A binder for this site on large ribosomal subunit protein uL22 faced a mixed chemical problem. The helices and adjoining loops presented aliphatic and aromatic side chains, which favor burial, close to acidic and basic ones, which are costly to remove from water without a polar partner.

Target sequence: MAEQDTDERIRVKAVAKYVRISPYKARQIADLIRGKDLEEARYITAFSPTSAARVVGKVLESAVANAENNNGLRADDLVVVNCYVDEGPTLKRWRPRALGRATRIRKRTSHITVIVGEREEAKEKGRRGRGRRSVRKRKG

Starting design, a 114-residue nanobody: QVQLQESGGGLVQAGGSLRLSCAASGSTFGLPLYGWYRQAPGKQREFVAISIGGNPAVAGSVKGRFTISRDNAKNTVYLQMNSLEPEDTAVYYCNVRTYRDEYWGQGTQVTVSA

Co-folded model of the target and the binder:
């Protein structure tokens, strides 16, 4: 059996519960970033023009911060391993109105989970940009 | 539905430039994300560039050399590739995504000779 990756890669999770974004809207963003390199996922959440993207982006950055700070991983090596949204409770609120009246409003909530982990291959050090201090010539 | 037609690939010498084009036809639900990806032999497909609502971004490995842009009148997305290096050799794919759908072009070969 080919059971690799069972605990082989470090996975780091962040969860935001009771977020006041409908599960449907949050899932749209989750579907866009699932499986993507962190670099791409960050652009998607930062530049998609919805409040759901902003919220999912905050959860993503929490997962990245945990990966960097608590697990020593480099952001360049991260991918969004999974991202999903569970439905939370529907919150009931009352909006004040004139003459002592109030109207009922209903707000769906979501539990948003983002999981990041290392990209399969980040062998990484291939000359990534640091040796450009040209010593050119030396010499003769 | 969206149909994508890529063009502009080919053989170029190191240090040269190419511009890839991806003409998109059809309509999408919601704001489309336009992207370019590439896959070299024996490697995983990797992100190169994306444009969301007119906000471009490129992967760090090609920053300063590649630029994504869009011509809304022609519904075409471009990838301008400058200062090409042999490591940029790959099949380049145009990608358009929404929250419901994802569309890929057929890919266009870019080969950079030393």
């Amino acid at each position: 059996m080919a059971e690799q990756d069972t605990d082989e890669r470090i996975r780091v999770k962040a969860v935001a519960k009771y977020v006041r974004i409908s599960p449907y809207k949050a899932r749209q963003i989750a579907d866009l970033i699932r499986g993507k390199d962190l670099e791409e996922a960050r652009y998607i959440t930062a530049f998609s023009p919805t409040s759901a993207a902003r919220v999912v982006g905050k959860v993503l950055e929490s997962a990245v911060a945990n990966a960097e700070n608590n697990n020593g991983l480099r952001a360049d090596d991260l991918v969004v391993v999974n991202c999903y949204v569970d439905e939370g409770p529907t919150l009931k609120r009352w909006r004040p109105r004139a003459l002592g009246r109030a109207t009922r409003i209903r707000k769906r909530t979501s539990h948003i989970t983002v999981i990041v982990g290392e990209r399969e291959e980040a062998k990484e050090k291939g000359r990534r940009g640091r040796g450009r201090r040209s010593v050119r010539k030396r010499k003769g | 539905q969206v149909q994508l037609q890529e063009s502009g690939g080919g053989l170029v010498q190191a240090g040269g430039s190419l511009r890839l084009s991806c003409a998109a036809s059809g309509s999408t639900f919601g704001l489309p994300l336009y992207g370019w990806y590439r896959q070299a032999p024996g490697k995983q497909r990797e992100f190169v560039a994306i444009s969301i609502g007119g906000n471009p971004a490129v992967a760090g490995s090609v920053k300063g050399r590649f630029t994504i842009s869009r011509d809304n009148a022609k519904n075409t997305v471009y990838l301008q590739m400058n200062s090409l290096e042999p490591e940029d050799t790959a099949v380049y794919y145009c990608n358009v995504r929404t929250y419901r759908d994802e569309y890929w072009g057929q890919g266009t070969q870019v080969t950079v000779s030393a």

All structures and outcomes described here were computed, and no affinity was measured. Residues are numbered sequentially along each chain, not by an antibody scheme.

In the starting model, binder L31, L33, I50, I52, N55 and A57 covered a patch formed by target Y43, I44, F47 and P49. Binder Y37 and R97 made polar contacts with target E40, and the backbone of binder G60 hydrogen-bonded to target E39. The binder's own F47 lay against target E39, E40 and Y43, and its Y99 against target Q28.

## Mutant 1: N55Y

N55Y, compared with the starting design, was predicted to reduce affinity for the target. In CDR2, N55 had rested against target F47. A tyrosine could in principle stack on that ring, but the mutant could not be placed reliably on the target, so a poor fit of the larger side chain remained only a possible explanation. N55 was kept.

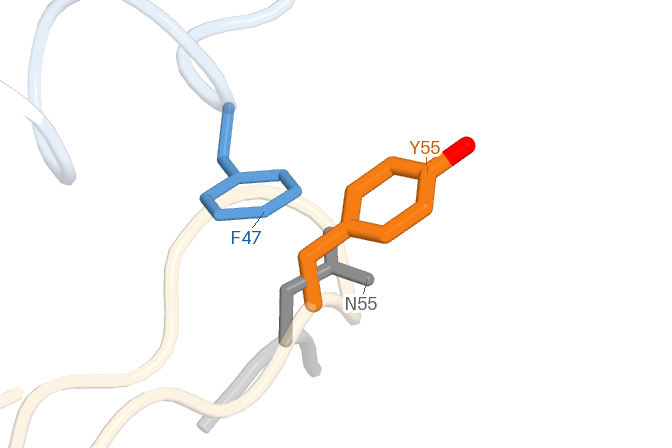
N55Y beside target F47, with the old side chain in gray, the new one in orange and the target in blue. In every panel, a dashed line is a polar contact in that particular model; the description keeps to bonds found in a majority of the models.

## Mutant 2: R97W

Against the starting design, R97W was predicted to leave the nanobody a far poorer binder. R97, in CDR3, had formed a salt bridge with target E40 while lying near the like charge of target K36. Tryptophan removed the charge behind both interactions, and no dependable binding geometry emerged. The salt bridge was probably worth more than any relief from repulsion.

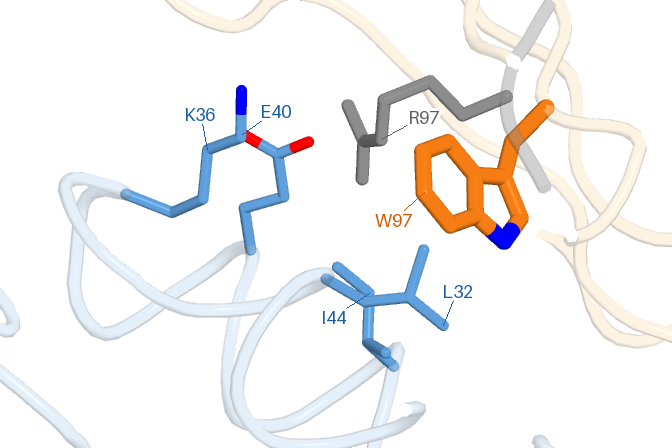
R97W laid onto the earlier design's pose, with target L32, K36, E40 and I44.

## Mutant 3: I50Y

When I50Y was modeled, the complex with the target was strongly destabilized. I50, in CDR2, had packed against target Y43, whereas the model was too uncertain to assign contacts to the tyrosine. A long, rigid ring with a polar tip may have been unsuited to a space occupied by a compact aliphatic group.

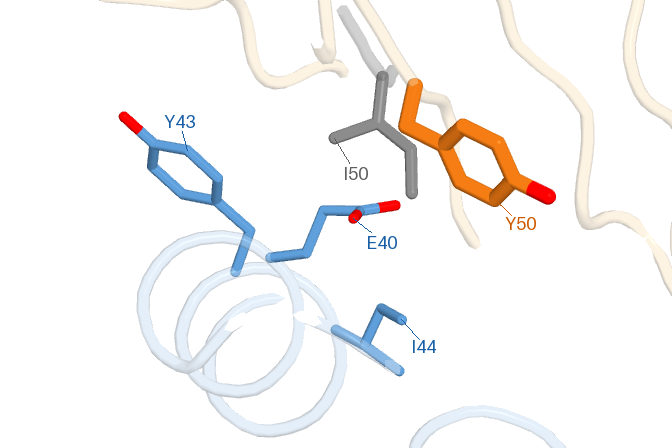
I50Y with target E40, Y43 and I44.

## Mutant 4: V58F

The binder was altered by V58F, and its predicted grip on the target loosened. V58, in CDR2, had only grazed target E39 and Y43. Phenylalanine offered more nonpolar surface, but the mutant's position on the target was uncertain, and the slight original contacts did not explain the loss.

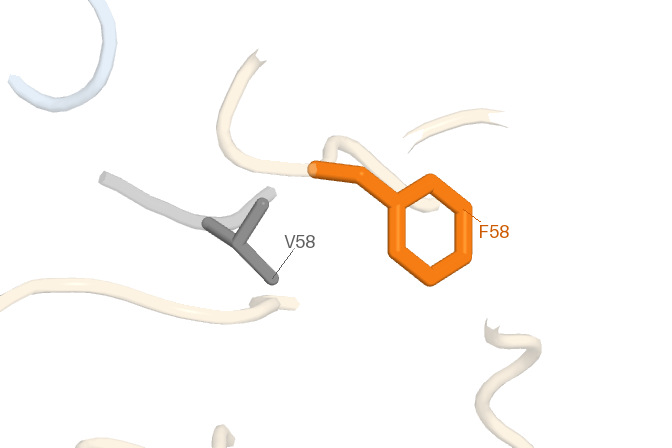
V58F, with no target residue close enough to be drawn.

## Mutant 5: I52F

Modeling suggested that, upon I52F, the binder lost affinity for the target. This CDR2 isoleucine had lain against both target I44 and target F47, and no trustworthy arrangement was found for its replacement. Because both side chains are hydrophobic, size or shape was the likelier cause.

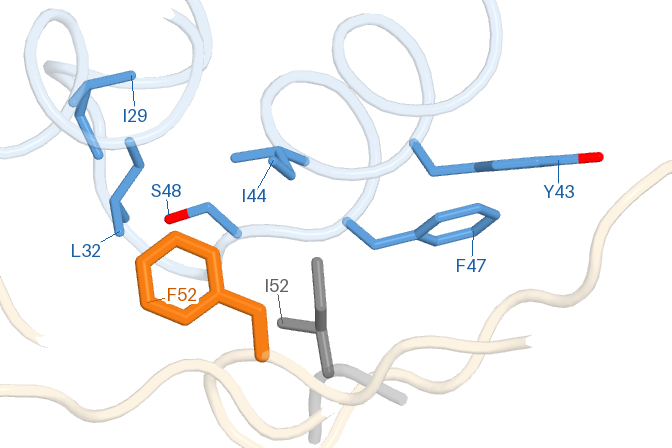
I52F among target I29, L32, Y43, I44, F47 and S48.

## Mutant 6: R97Y

R97Y, compared with the starting design, was predicted to reduce affinity sharply. Tyrosine can donate a hydrogen bond, but it could not reproduce the salt bridge from CDR3 to target E40, and the binding mode was left unresolved. Together with R97W, this suggested a need for the positive charge, although both replacements also put a rigid ring in place of a flexible chain.

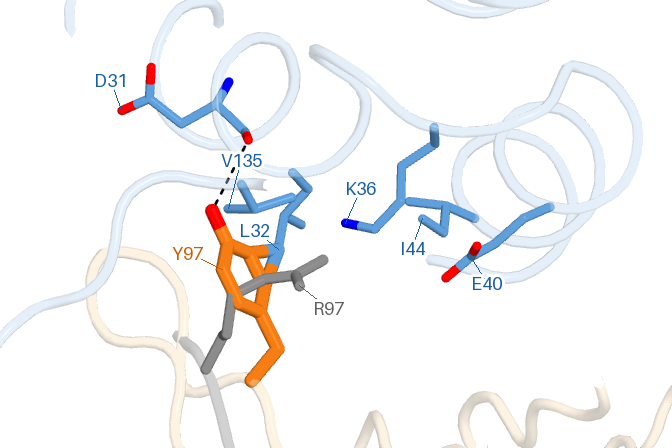
R97Y with nearby target residues, including L32, K36, E40 and I44.

## Mutant 7: L33G

Against the starting design, L33G was predicted to yield a much poorer binder. L33, in CDR1, had made a hydrophobic contact with target I44. Glycine removed that side chain and allowed more backbone motion, and either effect could have contributed. The mutant had no well-defined placement from which to tell them apart.

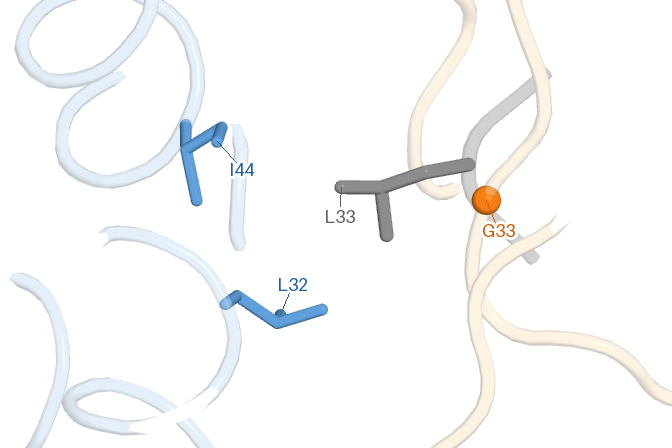
L33G with target L32 and I44.

## Mutant 8: E102Q

When E102Q was modeled, the complex was destabilized. E102, in CDR3, had been in marginal contact with target K36. Glutamine kept roughly the same shape without the negative charge, so a weak attraction may have been lost, but the modeled complex was too uncertain to confirm this. The starting design remained the best design so far.

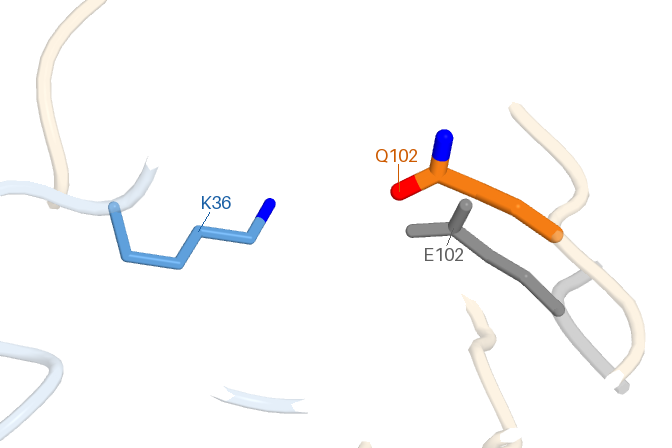
E102Q with target K36.

## Mutant 9: L33I

The binder was altered by L33I, and its predicted grip on the target tightened. Where leucine had contacted target I44, isoleucine packed against target L32. The two are isomers, and moving the branch nearer the backbone may have seated CDR1 better on this aliphatic surface. Read alongside L33G, the result suggested that the position needed a hydrophobic side chain and was sensitive to its shape. L33I was carried forward.

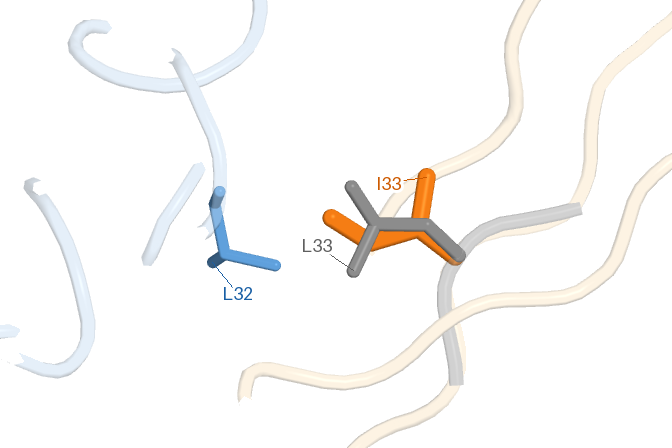
L33I with target L32, the old binder laid onto the new pose.

## Mutant 10: E102S

Modeling suggested that, upon E102S, the L33I design retained about the same affinity. The short serine gave up the glancing contact with target K36 and found no lasting partner. The charge at this CDR3 position therefore seemed dispensable here, which weakened a simple electrostatic account of E102Q, although that edit had been made in a different background. E102 was kept.

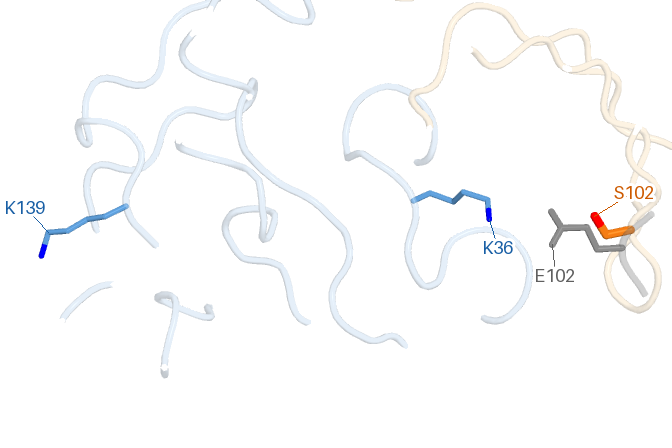
E102S with target K36 and K139.

## Mutant 11: Y34W

Y34W, compared with the best design so far, was predicted to roughly preserve affinity. Neither aromatic residue at this CDR1 position touched the target consistently. The binder shifted, and its Y99 lost a hydrogen bond to target Y24 that had been present in the L33I design, suggesting that the bond contributed little or that the shift compensated for it. The edit was not adopted.

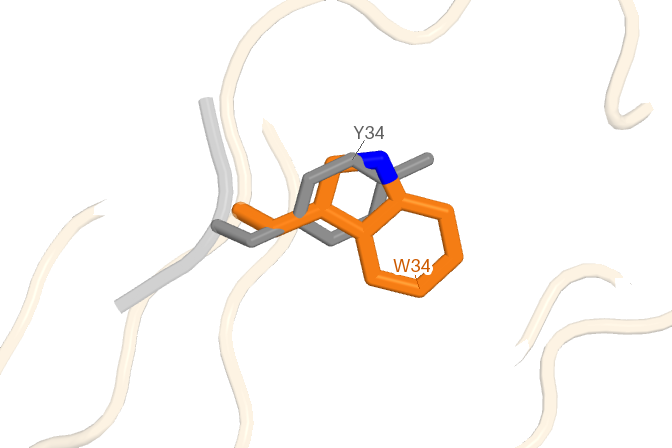
Y34W, with no target residue near enough to be shown.

## Mutant 12: F29E

Against the best design so far, F29E was predicted to leave the nanobody a better binder. Residue 29, in CDR1, had no persistent contact with the target before or after the edit. Elsewhere, target I44 changed partners, gaining binder I33 and losing binder I50. Replacing an aromatic group with a charged one may have altered how CDR1 settled, but the contacts did not establish a cause. F29E was carried forward with L33I.

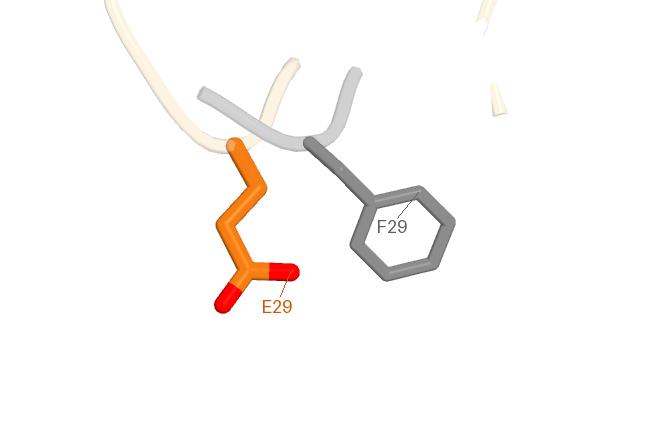
F29E, with no target residue within drawing range.

## Mutant 13: A57G

When A57G was modeled, the complex with the target was stabilized. The alanine in CDR2 had packed against target Y43 and F47, which glycine only brushed. Binder I50 regained target I44 as binder I33 released it, and the hydrogen bond from binder Y99 to target Y24 was lost. Removing the methyl group, or freeing the backbone, may have let CDR2 fit better around the two rings. A57G joined F29E/L33I in the best design so far.

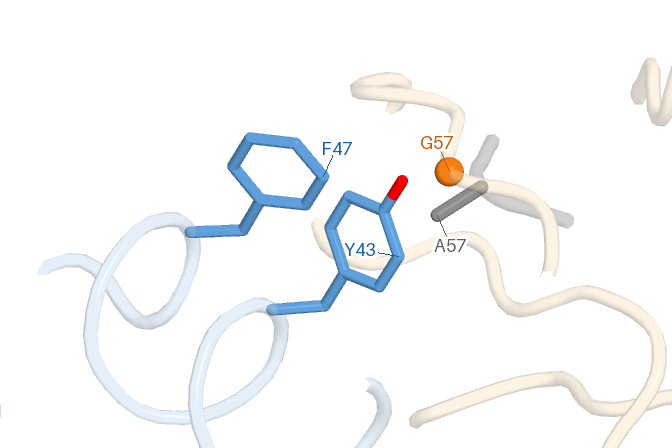
A57G with target Y43 and F47.

## Mutant 14: V58P

The binder was altered by V58P, and its predicted grip loosened greatly. In the best design so far, the backbone of V58 hydrogen-bonded to target Y43, whereas proline merely lay against that residue. Binder N55 also lost contact with target F47, and a new salt bridge between binder E102 and target K36 did not compensate. Proline lacks an amide hydrogen and restricts the backbone, which probably cost the hydrogen bond and distorted CDR2.

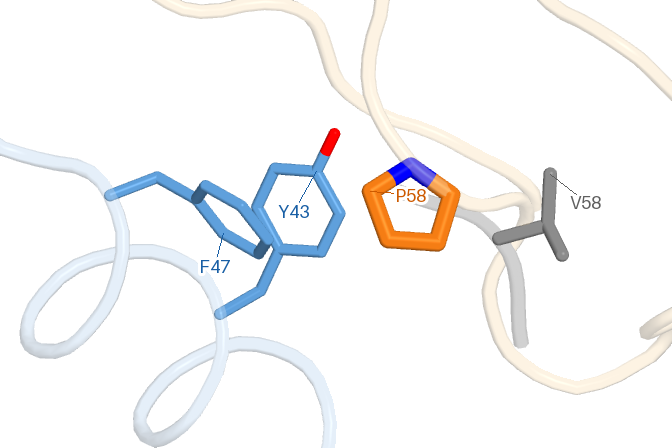
V58P with target Y43 and F47, the old binder laid onto the new pose.

## Mutant 15: I50P

Modeling suggested that, upon I50P, the binder lost much of its affinity. Proline still reached target Y43 but no longer target I44, and the binder moved. Three other CDR2 residues lost interactions: I52 with target I44, N55 with target F47, and V58 its hydrogen bond to target Y43. In exchange, binder I33 met target I44, binder A49 met target E39, and the backbone of binder Y34 hydrogen-bonded to target Y43. As with I50Y, the likely reading was that isoleucine's shape helped seat CDR2, and I50 was kept.

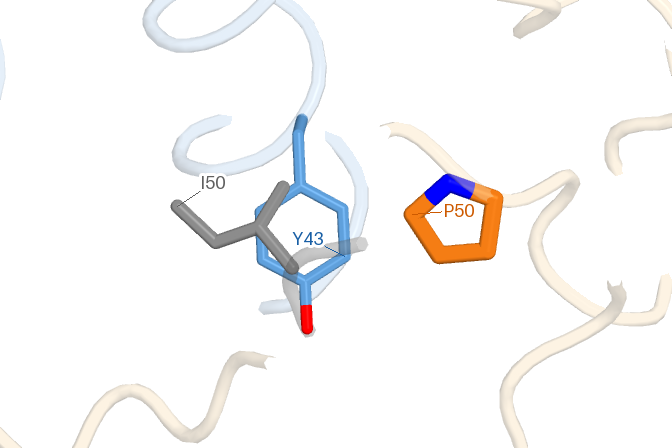
I50P with target Y43, the old binder laid onto the new pose.

## Mutant 16: G57Y

G57Y, compared with the best design so far, was predicted to reduce affinity. Tyrosine packed against target Y43 and F47, which glycine had scarcely reached, but the binder shifted. Binder I50 left target Y43 and I44 for E40, and binder N55 lost target F47, while binder I52 gained target Y43 and binder R97 pressed against target K36. Since glycine outperformed both alanine and tyrosine, a side chain here probably made its own contacts at the expense of its CDR2 neighbors. G57 was kept.

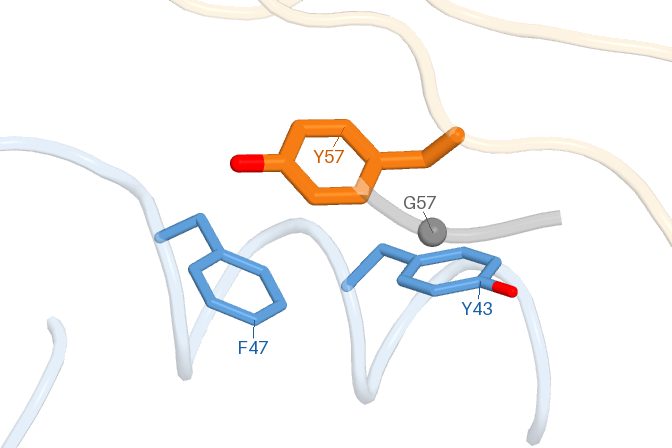
G57Y with target Y43 and F47.

## Mutant 17: A59H

Against the best design so far, A59H was predicted to leave binding essentially unchanged. Alanine and histidine at this CDR2 position each made only slight contact with target E39. The position apparently had room for the ring but offered it no useful partner, and the edit was not adopted.

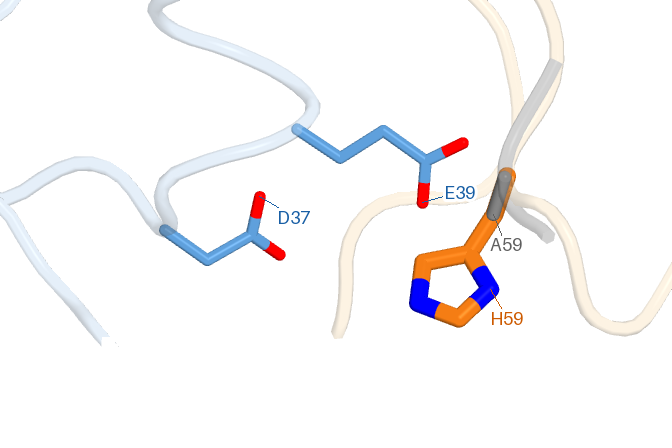
A59H with target D37 and E39.

## The final design and the target's preferences

The best design overall was F29E/L33I/A57G. It was predicted to bind far better than the starting design, and its interface was modeled with confidence.

Final sequence: QVQLQESGGGLVQAGGSLRLSCAASGSTEGLPIYGWYRQAPGKQREFVAISIGGNPGVAGSVKGRFTISRDNAKNTVYLQMNSLEPEDTAVYYCNVRTYRDEYWGQGTQVTVSA

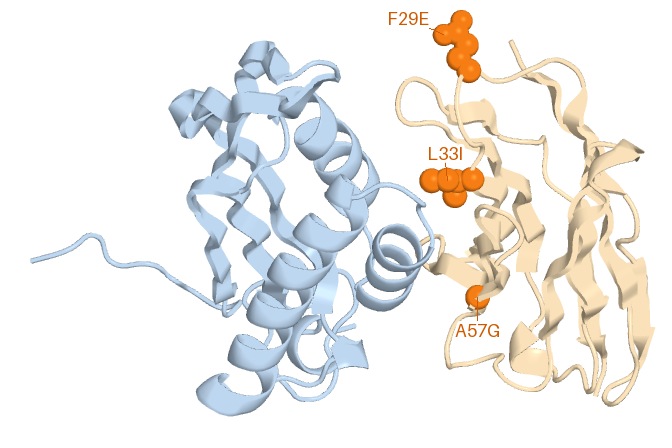
The whole final complex, with the target in pale blue, the binder in pale orange and the side chains that differ from the start as orange spheres.

The predictions favored branched aliphatic side chains over the target's nonpolar patch: binder I33 on target L32, binder I50 on target Y43 and I44, and binder I52 on target I44 and F47. Around the two target rings, they favored asparagine over tyrosine at binder position 55, glycine at 57, and valine at 58 with its backbone hydrogen-bonded to target Y43. Glutamate was preferred to phenylalanine at binder position 29, with no direct contact to explain why.

At the acidic part of the site, the predictions favored binder R97 paired with target E40, despite the nearby target K36. Hydrogen bonds from binder Y37 to target E40 and from the binder G60 backbone to target E39, along with packing by binder L31, F47 and Y99, appeared in both the starting and final models but were never tested by an edit.

The changes to avoid, according to the models, were aromatic replacements at binder positions 50, 52, 55, 57, 58 and 97, proline at 50 or 58, and removal of the side chain at 33. Overall, the predictions favored compact hydrophobic packing, room for CDR2 to settle against the target's rings, and an intact salt bridge to target E40.